# A helical minibinder against a carboxypeptidase-like regulatory domain

A phenylalanine lay on a strand of the target site, an aromatic ring among largely polar neighbours. The target was a carboxypeptidase-like regulatory domain-containing protein from Gemmatimonadota, and the binder was an 84-residue minibinder.

Target sequence: MRRRAAALAGAALLAGCGGEKAPGRIVGDAFLAQNIDQQVNLAGLPVHLLRTEETLDSTLAPLCPPRGPGGTPPPPEAWASGWHARKAVLRPLVLRSVATDEQARFAIDSVAPGQYLLWADTTLSGKRWTWLEPVRVRAGDTLRVNLTNDNPDENPLRCGPSAG

Starting binder: QREPSLEELLAEMERYARENESGNSSNSREAAELIRKMRRVARRSGDESLQRSVARLRGGISKEQLAALYAQFRRQRRRQREAQ

Here is the predicted structure of the unmutated complex.
């Protein structure tokens, strides 16, 4: 009965909306695909639901390793330190964690409506894969969010264009 | 203009993948038409992450993008069949 109400009564009202809003749900699959015949299911992958922070990108930006003298590339240990610090920034934001099942499916039930991030990390064949996917949960709704090679976090340490 | 079915889309994605095994044909009319069909099917599905993934296609589709999208649409078909 409640489907149209939010759009039309955006400022004013809707009957039945005086109390707590109905919780939402997030579901998804996690996998990496190289071609239409070859996919790797990411079973047992921890998936974290994070509260958002308006300043998150500003907090992550200092983690980009500085270049060395004469513009030399940062050494491997500087990158490793950045990754460690990134986890330390994200971990306090975690509200809830689940893991993907044997079919690489996950579900996060009873999520209050609002804005969140989905965070996951894994390594496959020596390559790090990370997601920090924005999600918006609506009251009483099930949101599908897949974690794949189409939506990884492309700039995890928030390096600027000239940091190259 | 008929709405493409999920089954028709999957068959076209398979055909496109086989015809473009070298993986570089980003400017073809076929790619543009396939992307339009993907958008319509994704919108109909209500899957916001799938819709965002298709929206990232800027006029071409790489082999890896096609593979990930194909897998997502195929999983959508499985979910529809399980719901019946």
């Amino acid at each position: 009965m409640r489907r149209r109400a939010a759009a039309l009564a955006g400022a004013a009202l809707l009957a039945g909306c005086g109390g707590e809003k109905a919780p939402g749900r997030i579901v998804g699959d996690a996998f990496l695909a190289q071609n239409i015949d070859q996919q790797v299911n990411l079973a047992g992958l921890p998936v974290h639901l994070l509260r958002t922070e308006e300043t998150l990108d500003s907090t992550l930006a200092p983690l980009c390793p500085p270049r060395g003298p004469g513009g030399t590339p940062p050494p491997p240990e500087a990158w490793a330190s950045g990754w460690h610090a990134r986890k330390a920034v994200l971990r306090p934001l975690v509200l809830r964690s689940v893991a993907t099942d044997e079919q690489a499916r996950f579900a996060i039930d009873s999520v209050a409506p609002g804005q969140y991030l989905l965070w996951a990390d894994t390594t496959l064949s020596g390559k790090r894969w990370t997601w920090l996917e924005p999600v918006r949960v609506r009251a009483g709704d099930t949101l599908r969010v897949n974690l794949t090679n189409d939506n990884p976090d492309e700039n995890p340490l928030r390096c600027g264009p000239s940091a190259g | 203009q008929r709405e493409p079915s999920l089954e028709e889309l999957l068959a076209e994605m398979e055909r496109y993948a086989r015809e473009n095994e070298s993986g570089n044909s980003s400017n073809s009319r076929e790619a543009a038409e396939l992307i339009r069909k993907m958008r319509r099917v994704a919108r109909r599905s209500g899957d916001e992450s799938l819709q965002r993934s298709v929206a990232r296609l800027r006029g071409g589709i790489s082999k890896e993008q096609l593979a990930a999208l194909y897998a997502q649409f195929r999983r959508q078909r499985r979910r529809q069949r399980e719901a019946q």

All structures and outcomes here came from prediction, and none was measured in a lab.

At the start, binder helix 4 ran across that phenylalanine, F31, and reached the target's D29 and R144. Helix 1 touched the target loop residue I36, while helix 3 lay along the stretch from L143 to N151. Each candidate was compared with the parent, the best design up to that point.

## Around target I36, R144 and F31

E14R/L69A left predicted binding about the same. In helix 1, binder R14 leaned on target I36 as the glutamate had, and added a salt bridge to D37. In helix 4, alanine gave up L69's faint contact with target D150. The new charge pair brought no net gain in this combination, and the starting design remained the parent.

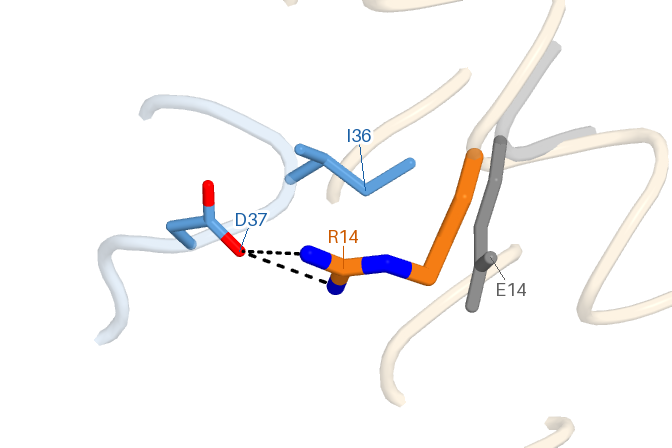
E14R beside target I36 and D37, with the old side chain in gray, the new one in orange and target residues in blue. These views use one predicted model apiece and draw its polar contacts as dashes; a bond that most other predictions lack is treated as absent in the text.

Q76D was predicted to impair binding severely and was dropped. Binder Q76, in helix 4, had made no steady contact with the target, yet with aspartate there the complex could not be modelled confidently. Lost contacts did not explain this, though a new negative charge near target D29 may have been unfavorable.

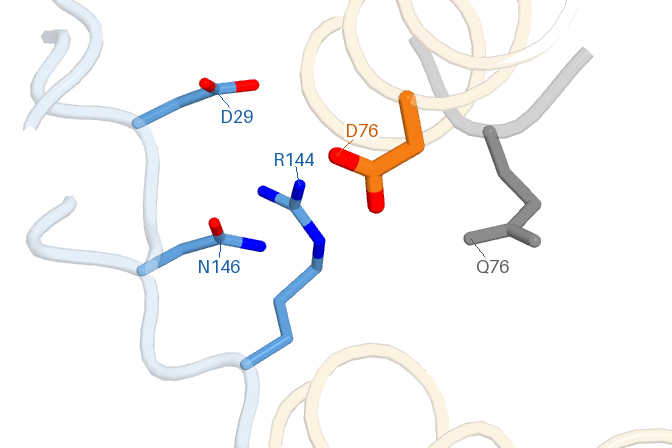
Q76D overlaid on the parent's pose, with target D29, R144 and N146.

D47T scored level with the parent and was not kept. This binder loop residue rested against target R144 as either aspartate or threonine, suggesting that the contact did not need a negative charge. Binder L69 also moved against target D150, without evident benefit.

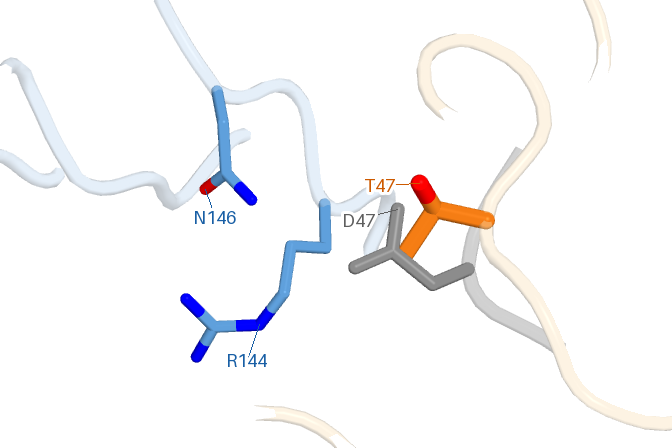
D47T with target R144 and N146.

With A71G, predicted binding was stronger, and this candidate became the parent. Binder A71 in helix 4 had sat on target F31, whereas glycine only grazed F31 and Q39. Hydrogen bonds appeared from binder S53 to target D150 and from the backbone of binder A67 to Q39, while the E64 backbone bond to target N149 and the R75 salt bridge to D29 disappeared. Removing the methyl group may have let the helix settle differently.

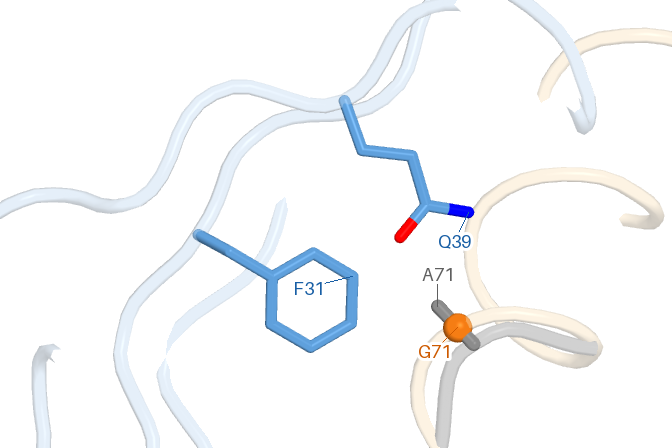
A71G with target F31 and Q39.

E14P was expected to hurt binding badly and was discarded. The binder's glutamate had lain against target I36, but the proline variant had no reliable placement on the target. Proline lacks the backbone NH that helices use for hydrogen bonding, so a distorted helix 1 was a plausible cause, especially as arginine had been tolerated there.

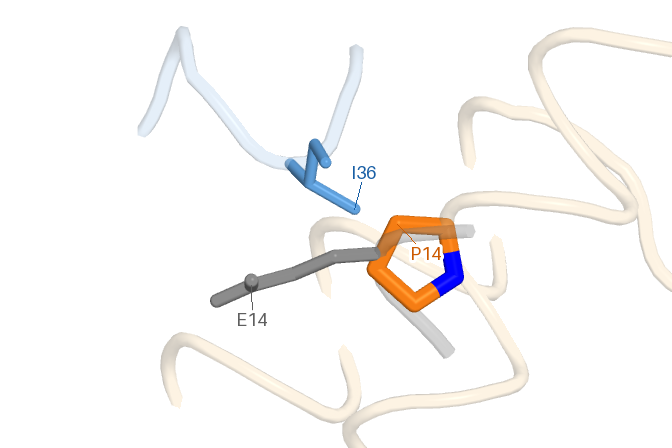
E14P overlaid on the parent's pose, with target I36.

## Helix 4 along the target strands

G71L made no clear difference to predicted binding, so glycine stayed. Leucine covered target F31, A33 and Q39, and binder R75 regained its salt bridge to D29. Meanwhile binder A67 shifted from target A33 to I36 and lost its backbone bond to Q39, and binder E82 parted from target R105. Because bulky leucine matched glycine, the earlier gain over alanine could not be put down simply to a lack of room.

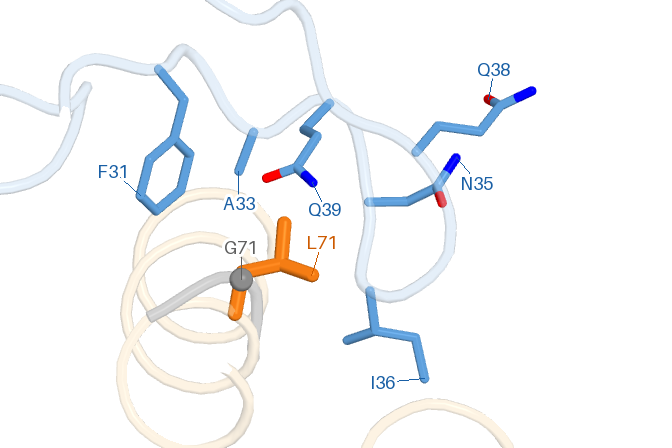
G71L with target F31, A33, Q39 and their neighbours.

A67G/Q72M was predicted to boost binding, and both helix 4 changes passed into the new parent. Binder G67 gave up alanine's contacts with target A33 and N35 but kept the backbone hydrogen bond to Q39. M72 lost glutamine's hydrogen bond to target N146 and its contact with T148, lying instead against F31, N146 and D150. Elsewhere, binder E64 met target Q34 and recovered its backbone bond to N149, L66 reached I36, and R75 lost a hydrogen bond to Q39. Flexible, nonpolar methionine may have suited the aromatic ring, and glycine may have allowed a closer approach, but neither change was tested alone.

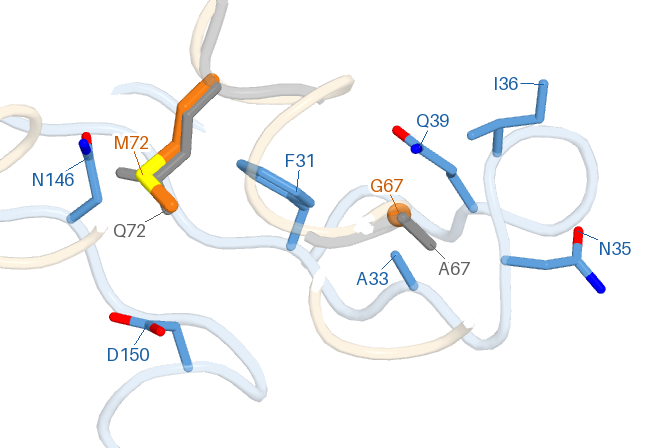
A67G/Q72M with target residues including F31, A33, Q39, N146 and D150.

R75I/R79Y scored about even with the parent and was set aside. Binder I75 still touched target D29 and F31 but could not make arginine's hydrogen bond to N41. Y79 stayed against target R144, losing both the salt bridge to D29 and the close approach of like charges at R144. Those effects may have offset each other. Binder R78 also reached target R105, and the G67 bond to Q39 was lost.

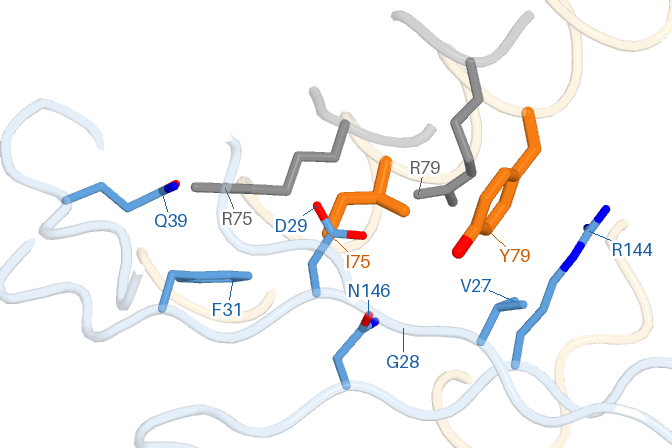
R75I/R79Y with target residues including D29, F31 and R144.

## Helix 3 and the edges of the site

Predicted binding held steady with E21A/E48Q, which was not adopted. Binder loop position 21 had no lasting target contact before or after. In helix 3, neutral Q48 lost the glutamate's salt bridge to target R138, implying that this charge pair was dispensable.

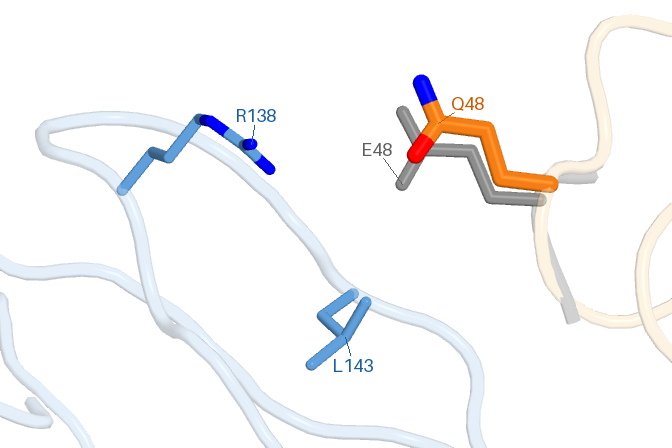
E48Q with target R138 and L143.

D47E/Y70H was expected neither to help nor to hurt, and the parent stood. The longer acid at binder position 47 added a salt bridge to its contact with target R144. In helix 4, histidine rested on target I36 as tyrosine had, so either ring seemed able to cover that nonpolar side chain.

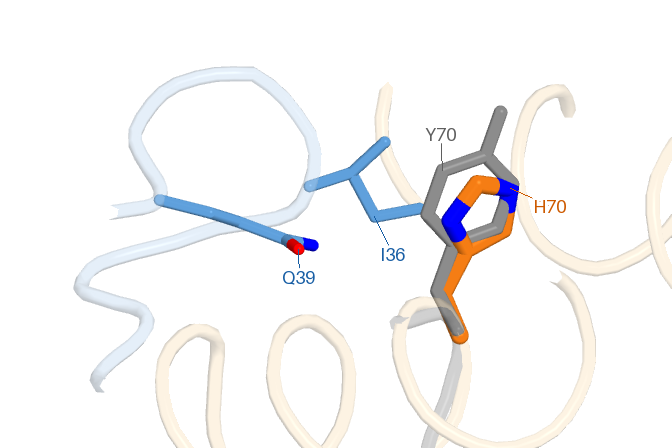
Y70H with target I36 and Q39.

E14Q/R56K also left the prediction essentially unchanged and was passed over. Binder Q14 kept the contact with target I36, which probably relied on the side chain's carbon stem more than its charge. In helix 3, K56 preserved arginine's salt bridge to target D150 and added a hydrogen bond to that residue's backbone.

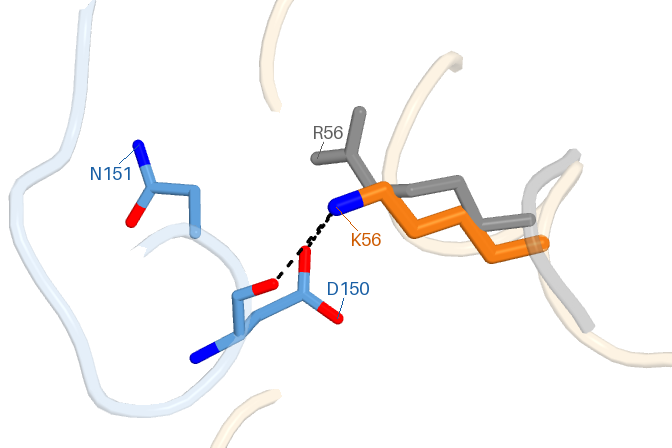
R56K with target D150 and N151.

S53A scored alongside the parent, which kept its serine. Without the hydroxyl, this helix 3 residue lost its hydrogen bond to target D150 and only brushed it. That bond, which had appeared with A71G, therefore seemed to contribute little at this stage.

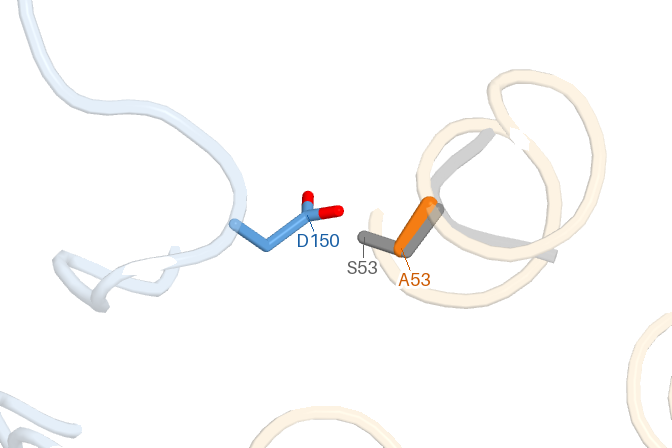
S53A with target D150.

## The flanks of target I36 and F31

L66I/A68G had no clear effect on predicted binding and was not carried forward. In binder helix 4, isoleucine took over leucine's nonpolar contact with target I36. A68 had only skimmed the target, and glycine still skimmed F31, A33 and N149 while leaving T148 and D150.

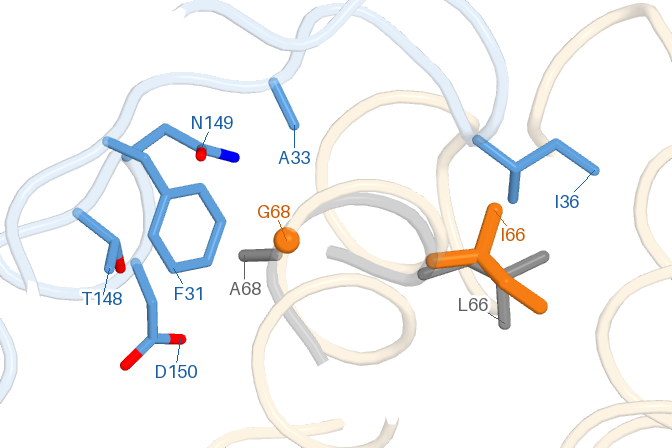
L66I/A68G with target F31, A33, I36 and T148 to D150.

For E48D/L66F, predicted binding was far weaker, and the candidate was rejected. In the parent, binder E48 had paired with target R138 and L66 had touched I36, but the variant yielded no trustworthy binding geometry. Losing the salt bridge was an unlikely sole cause, since E48Q had been tolerated. Phenylalanine may have been too bulky, or aspartate may have destabilized helix 3, and the two effects could not be separated.

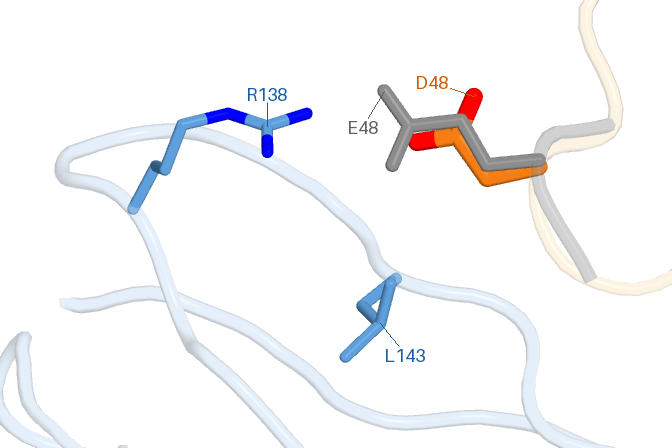
E48D overlaid on the parent's pose, with target R138 and L143.

R2L/R75I scored on a par with the parent and did not replace it. Binder position 2, near the N-terminus, made no steady target contact in either form. I75 lay against target D29 and R144, giving up arginine's F31 contact and N41 hydrogen bond. Binder R79 lost its salt bridge to D29, G67 lost its bond to Q39, and R78 approached target R105 and R144. The contacts did not explain why these losses cost so little.

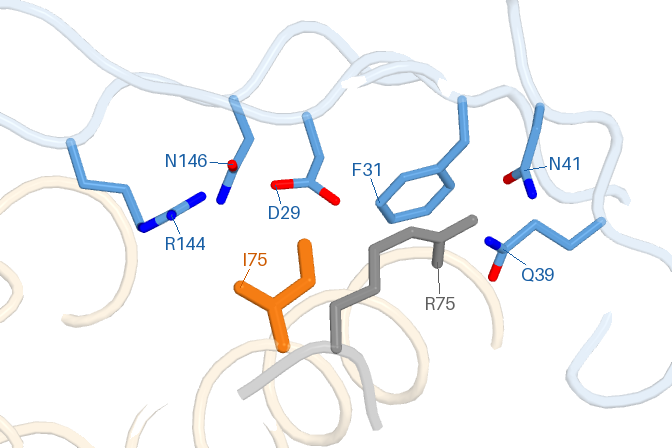
R75I with target residues including D29, F31, N41 and R144.

## What the predictions favored

The best design carried A67G/A71G/Q72M. Its interface was modelled confidently, and its predicted binding was far stronger than that of the starting binder.

Final binder: QREPSLEELLAEMERYARENESGNSSNSREAAELIRKMRRVARRSGDESLQRSVARLRGGISKEQLGALYGMFRRQRRRQREAQ

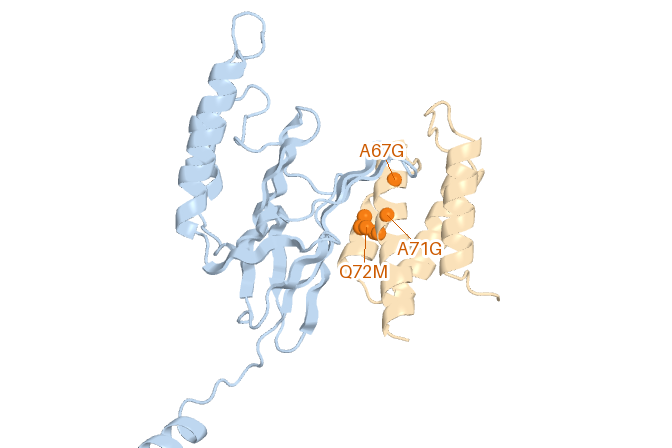
The final complex, with the target in pale blue, the binder in pale orange and side chains that differ from the start as orange spheres.

The predictions favored binder helix 4 lying across target F31 and Q39, and all the retained changes fell there. Glycine or leucine served better than alanine at 71, and glycine at 67 was favored together with methionine at 72. Target I36 was covered by binder E14, A17, L66 and Y70. That patch accepted several long polar side chains at 14, leucine or isoleucine at 66, and tyrosine or histidine at 70.

The polar contacts were more forgiving. Either arginine or lysine at binder 56 paired with target D150. The bonds made by binder E48, S53, R75 and R79 could be given up with little predicted cost, and candidates with new salt bridges at 14 or 47 gained nothing. The changes to avoid were proline at 14, aspartate at 76, and aspartate at 48 combined with phenylalanine at 66.